The target is a bacterial toxin.

Target sequence: MPAITLRPLAITDLAEIWNYIADDSEQRADGFIDLLDRKINTLARRPNIGRIRDELAEGLRSFPVDRYIIFYRSIQKGIEIVRVLHGARDINTVFNEDY

Starting antibody Fv, numbered sequentially along each chain: VH: QVQLVQSGAEVKKPGASVKVSCKGSGYDSFYAAIHWVRQAPGQRLEWIGEIFPGNGGTKYNQKFKGRVTLTVDISASTAYMELSSLRSEDTAVYYCARSHIVSGPYRALDIWGQGTLVTVSS VL: DVVMTQSPLSLPVTPGEPASISCRSSQSLVNSRGRSALNWYLQKPGQSPQLLIYGASKRASGVPDRFSGSGSGTDFTLKISRVEAEDVGVYYCMQSLELPYTFGQGTKVEIK

Co-folded model of the target and the binder:
């Protein structure tokens, strides 16, 4: 089975997404995290379906889910989730600071 | 189908150490924190600590600090709890459990391992 | 440490009847966003604990709707609207606001 690991900042990103949505509706927040989880599982099985983002970091790929973008890379027998960011964020600034 | 599968029962003498493994199955076994909880015979559940697989960060119940070490091997999808300087009162069933990101602010333990009996006797 | 106190400690029930379990904490379990860090577990005979309720009132995935949780602050209640035979076991509340996380004594539910 493919492995799924999350960088510490990706865990923080998911918690912030949950809290942001949960301020309006915890049911909706849970539902969106479940959606992200399903998409991440899809990426673990099919890691090459995300857009190549080597301009941000070597080996990086991205996959959009609603208003958010999953940033990940392939690892041996799985994927590593690097970040999960709102599409309106300044992605170049985020990766220059956090990488 | 996420599962946590623990290593088998252990019999130890006072002063020894024990290392219990907790192997995840499925894609999200280490999506959040892995916790360790024990239950001595006839007693309530007692939280030991937690580890975040992503960065190896740990939090311990102060009662066990200095005797317990939590580690993770991400490539093997396996978490470990090592308890040293064993005493007879450490005889208990030791559980690993997961708190999923979805219930992160609640630290709800939604998936539990089957438990590992550790018996400490002379 | 936050002390969790359950009542009753033993609860004999007749199938089809309601049951109610109380859990009280030594301090408020409401976090900075107004959410209660109180979870309920059932440990059936010979099994690992399983999550029933989180956040005081939210049912975990796959938990039947006959289980409900309520309360806030320091006083919490788990209700079973119609007890079934498979509901026997020990019920625990757990607080997850302050380290170390702590559990109640357990309430043993059994068929009389």

All structures and outcomes here come from a structural model, so they are plausible predictions that no experiment has checked.

## Heavy-chain S103R

The first edit puts arginine in place of heavy-chain S103, a CDR-H3 residue with no consistent hold on the toxin. The design is predicted to bind much more tightly and becomes the baseline. R103 lies against target W18 and D30 and forms a salt bridge with D34. The antibody also shifts, bringing heavy-chain F30 onto target L6, L14 and D37, while heavy-chain V102 leaves target D30. Arginine's reach and charge probably suit this acidic patch, though the repositioning may contribute too.

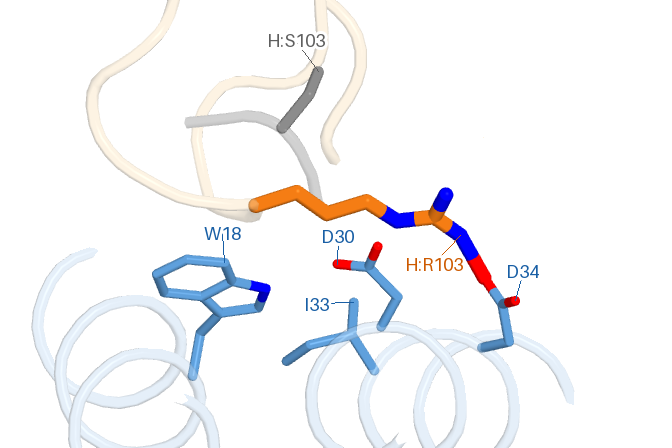
Heavy-chain S103R, with the old side chain in gray, the new one in orange, and target W18, D30, I33 and D34 in blue. In every panel, a dashed line is a polar contact in that particular model; the text counts only contacts that most of the models share.

## Heavy-chain Y31R

In CDR-H1, heavy-chain Y31 rests against target I33 and D37 and hydrogen-bonds to D34. With arginine there, predicted affinity is far lower, and the edit is dropped. R31 does form salt bridges with target D34 and D37, and heavy-chain R103 gains one with target D30. The contacts alone do not explain the loss, but the new ion pairs may not repay the cost of stripping water from the charges.

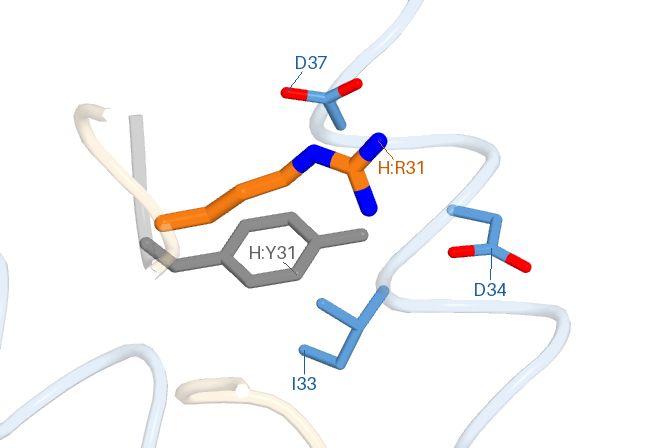
Heavy-chain Y31R beside target I33, D34 and D37.

## Light-chain R33H

Light-chain R33, in CDR-L1, touches target N19 and makes a salt bridge with D23. Changing it to histidine leaves predicted binding about the same, and the baseline stands. H33 keeps the N19 contact without the salt bridge, and heavy-chain R103 comes away from target W18. This particular ion pair appears to be worth little.

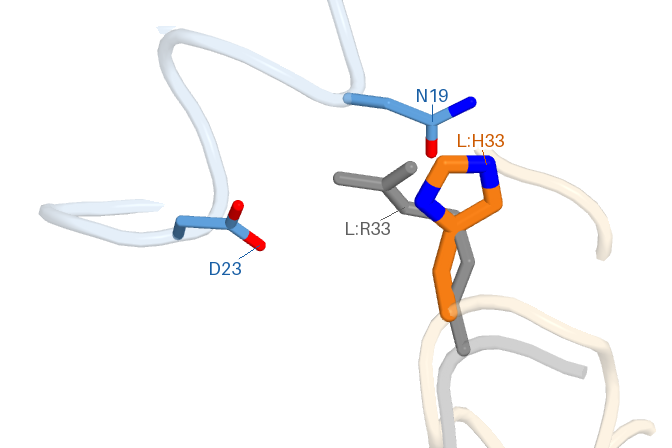
Light-chain R33H with target N19 and D23.

## Heavy-chain F52I

This design substitutes isoleucine for heavy-chain F52, whose ring in CDR-H2 sits against target I11. Predicted affinity is essentially unchanged, so phenylalanine stays. The smaller I52 only grazes I11, which suggests that close packing here adds little to the interface.

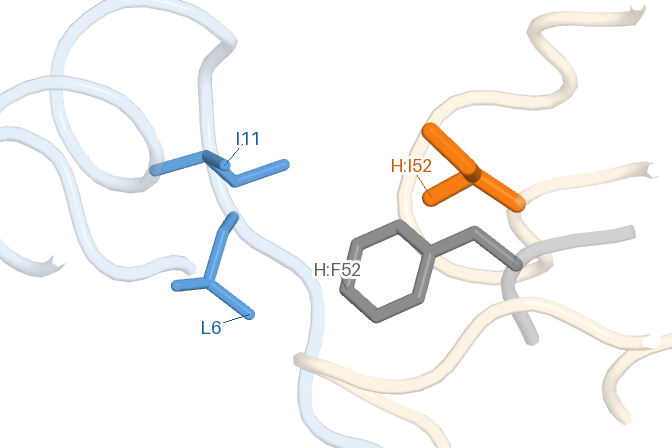
Heavy-chain F52I near target L6 and I11.

## Heavy-chain N55S

Further along CDR-H2, heavy-chain N55 just brushes target L6 and I11. The serine version comes out behind in the prediction and is set aside. S55 makes the same glancing contacts, but the neighboring heavy-chain G54 loses its main-chain hydrogen bond to the backbone of target L6. Asparagine often stabilizes turns, so its job here may be to hold the loop in shape for that bond.

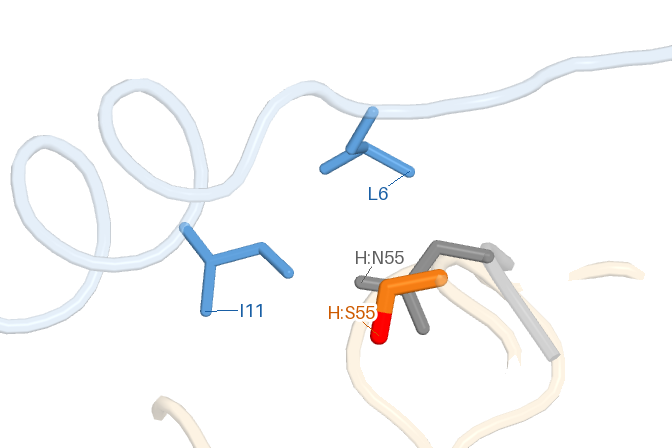
Heavy-chain N55S alongside target L6 and I11.

## Heavy-chain R103Y

Tyrosine now replaces heavy-chain R103, which contacts target W18 and D30 and pairs with D34. Predicted binding is much weaker, and arginine is retained. The model cannot place this variant reliably, so there are no new contacts to interpret. Losing the positive charge beside two aspartates is a plausible cause.

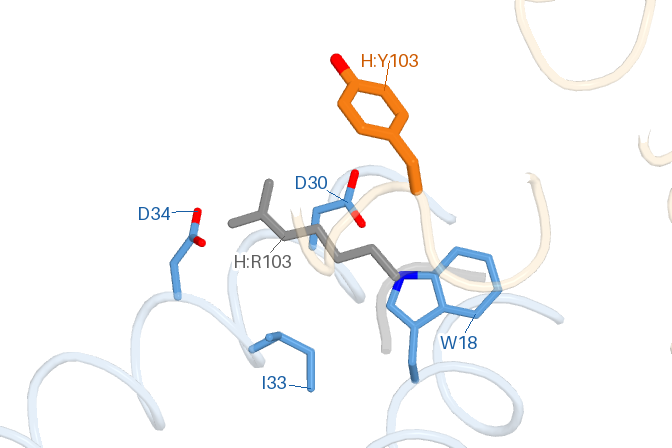
Heavy-chain R103Y laid onto the baseline's pose, with target W18, D30, I33 and D34.

## Heavy-chain R103V

The same heavy-chain arginine, spanning target W18, D30 and D34, is changed to valine. This design falls far behind in the prediction and is discarded. V103 still meets W18 but engages neither aspartate. A hydrophobic contact with the tryptophan is apparently no substitute for reaching the acidic residues.

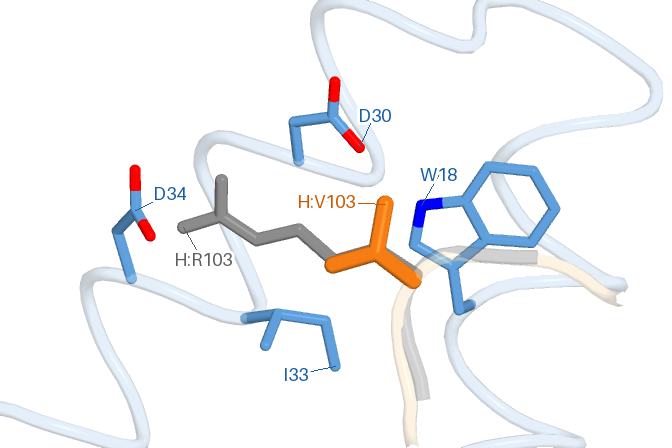
Heavy-chain R103V among target W18, D30, I33 and D34.

## Light-chain R35M

Light-chain R35 in CDR-L1 leans on target W18, hydrogen-bonds to the backbone of A22, and forms salt bridges with D23 and E26. With methionine in its place, the antibody is predicted to bind much more weakly, so R35 remains. M35 finds no lasting partner, and the binder moves: heavy-chain F30 loses target L6, L14 and D37, while heavy-chain Y31 picks up L6. Methionine has much of arginine's length but lacks the charged, hydrogen-bonding tip that probably anchors this side of the interface.

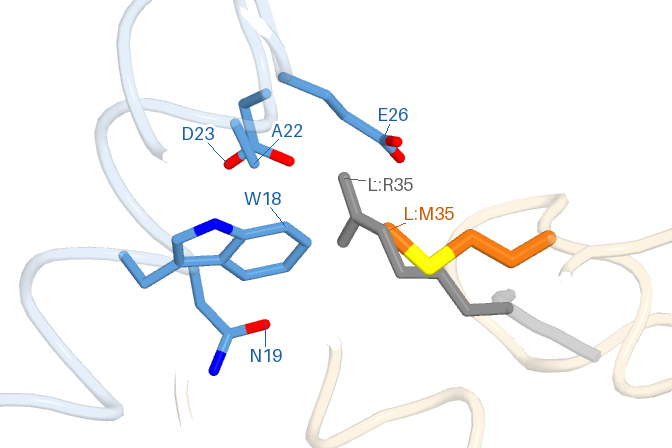
Light-chain R35M with target W18, N19, A22, D23 and E26.

## Light-chain K58N

In CDR-L2, light-chain K58 lies along target E26 and forms a salt bridge with it. Predicted affinity is lower with asparagine, and the edit is not kept. N58 offers E26 only a neutral hydrogen bond. Further away, the hydrogen bonds from heavy-chain Y31 to target D34 and from heavy-chain G54 to target L6 disappear. The lysine's charge seems to matter, perhaps partly by steadying the whole antibody.

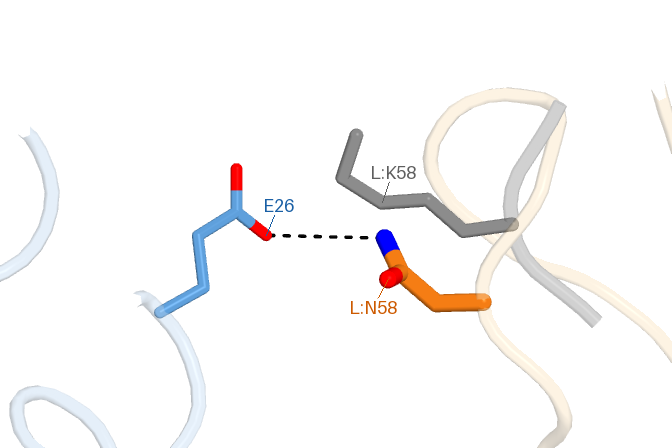
Light-chain K58N next to target E26.

## Heavy-chain Y31L

Leucine replaces heavy-chain Y31, removing the ring that touches target I33 and D37 along with the hydrogen bond to D34. The design comes out ahead in the prediction, and the baseline now carries both S103R and Y31L. L31 settles against target L14, which heavy-chain F30 gives up. Heavy-chain S29 gains a hydrogen bond to target D37, and heavy-chain V102 meets target A15. A compact nonpolar side chain probably fits here better than tyrosine or arginine, letting the neighbors seat themselves.

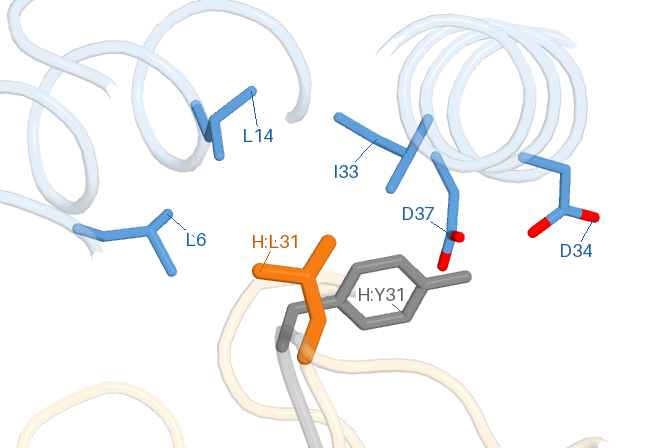
Heavy-chain Y31L with target L6, L14, I33, D34 and D37.

## Light-chain R35V

On the new baseline, light-chain R35 still engages target W18, A22, D23 and E26, and this edit shortens it to valine. Predicted binding is weaker, so arginine stays. V35 makes no persistent contact with the toxin. As with methionine, the likely cost is the loss of the salt bridges and backbone hydrogen bond, which a nonpolar side chain cannot supply.

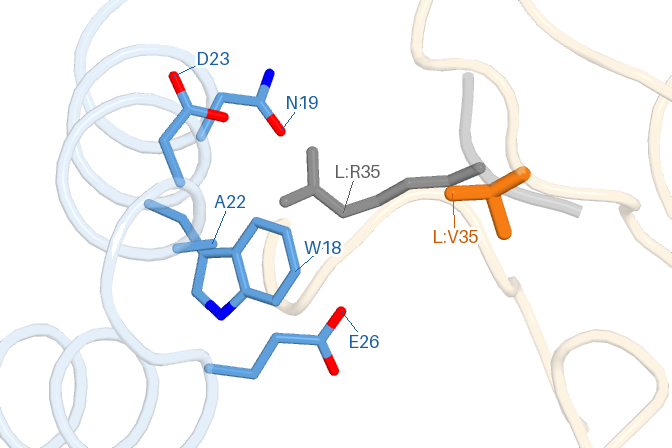
Light-chain R35V beside target W18, N19, A22, D23 and E26.

## Heavy-chain R103Y with L31 present

Heavy-chain R103, still against target W18 and D30 and paired with D34, is changed to tyrosine in the leucine-bearing baseline. Predicted affinity is far lower, and the baseline holds. Y103 has no stable contact with the toxin. In CDR-H1, heavy-chain L31 gains target D37 while heavy-chain S29 loses its bond to it. Heavy-chain D28 hydrogen-bonds to target N41 but also approaches the negative charge of D37. That repulsion may add to the loss of arginine's interactions.

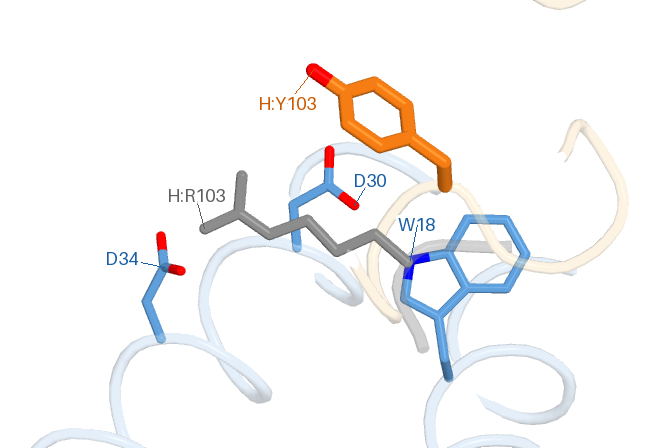
Heavy-chain R103Y with target W18, D30 and D34.

## Heavy-chain G54V

Heavy-chain G54 in CDR-H2 makes a main-chain hydrogen bond with the backbone of target L6. A valine here comes out level in the prediction and is not carried forward. V54 preserves the bond and adds a side-chain contact with L6, but heavy-chain F52 loses target I11. The gain and loss may cancel, or both may simply be small.

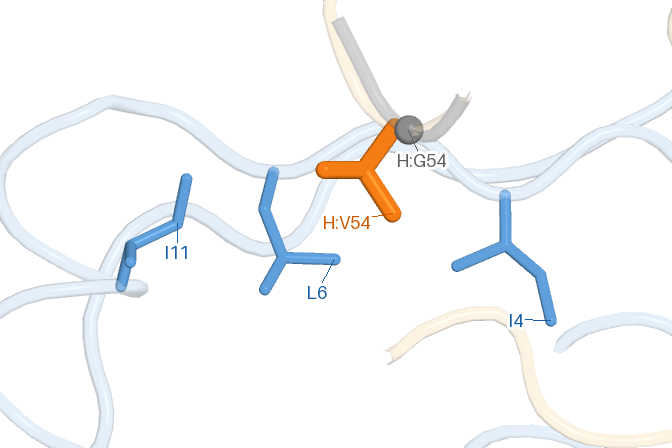
Heavy-chain G54V near target I4, L6 and I11.

## Light-chain R33N

In the current baseline, light-chain R33 touches target N19 without a salt bridge to D23. Editing it to asparagine makes no clear difference to predicted affinity, and the baseline is unchanged. N33 only skims N19. Together with the histidine result, this suggests a peripheral position where neither length nor charge counts for much.

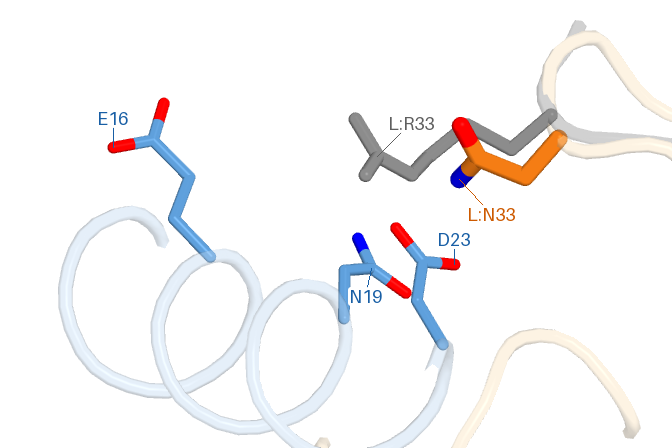
Light-chain R33N with target E16, N19 and D23.

## Heavy-chain G54P

Proline takes the place of heavy-chain G54, whose backbone bonds to that of target L6. The design is predicted to bind about as tightly as the baseline, which keeps its glycine. P54 has no amide hydrogen to donate, and the bond gives way to packing against L6. That contact, or a stiffer loop, may compensate. The bond is thus apparently replaceable, so its loss may not fully explain the heavy-chain N55S result.

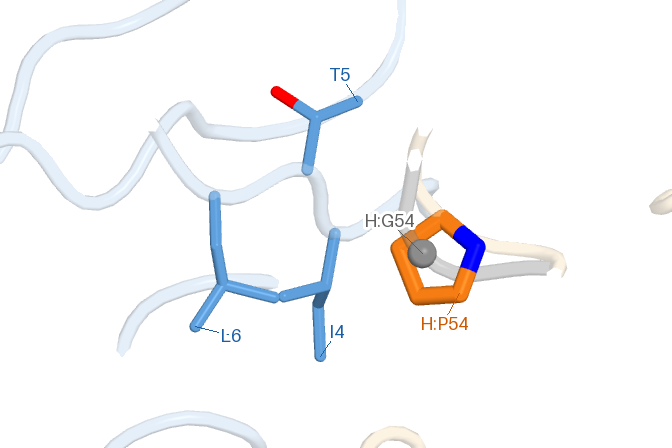
Heavy-chain G54P alongside target I4, T5 and L6.

## The final design and what the target favors

The best design carries heavy-chain S103R and Y31L. Its predicted affinity is far higher than that of the starting antibody, and its interface is modelled with confidence.

Final sequence: VH: QVQLVQSGAEVKKPGASVKVSCKGSGYDSFLAAIHWVRQAPGQRLEWIGEIFPGNGGTKYNQKFKGRVTLTVDISASTAYMELSSLRSEDTAVYYCARSHIVRGPYRALDIWGQGTLVTVSS VL: DVVMTQSPLSLPVTPGEPASISCRSSQSLVNSRGRSALNWYLQKPGQSPQLLIYGASKRASGVPDRFSGSGSGTDFTLKISRVEAEDVGVYYCMQSLELPYTFGQGTKVEIK

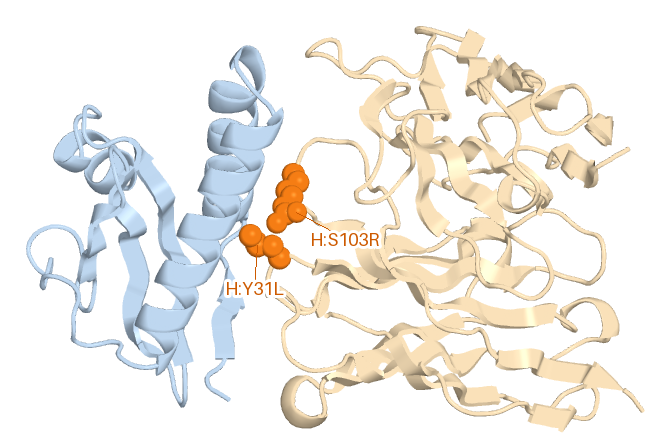
The whole final complex, with the target in pale blue, the binder in pale orange, and heavy-chain L31 and R103 as orange spheres.

The predictions favor long, positively charged side chains at three places facing the toxin's acidic residues. Heavy-chain R103 pairs with target D34, light-chain R35 with target D23 and E26, and light-chain K58 with target E26. Both arginines also lie against target W18, as does heavy-chain Y106. Every neutral replacement tried at these three positions weakens predicted binding.

Toward target L14, the preference is for a compact hydrophobic residue, with leucine the best of those tried at heavy-chain position 31. Arginine is best avoided there despite the nearby aspartates, since extra salt bridges do not by themselves raise predicted affinity. Heavy-chain F30, I101 and V102 cover more of the nonpolar surface, including target L6, I11 and I33, although neither they nor Y106 are tested by an edit.

In CDR-H2, the model prefers asparagine to serine at heavy-chain position 55, possibly for loop shape. Heavy-chain positions 52 and 54 and light-chain position 33 tolerate the substitutions tried without gaining from them, which makes them the likeliest places to accept variation.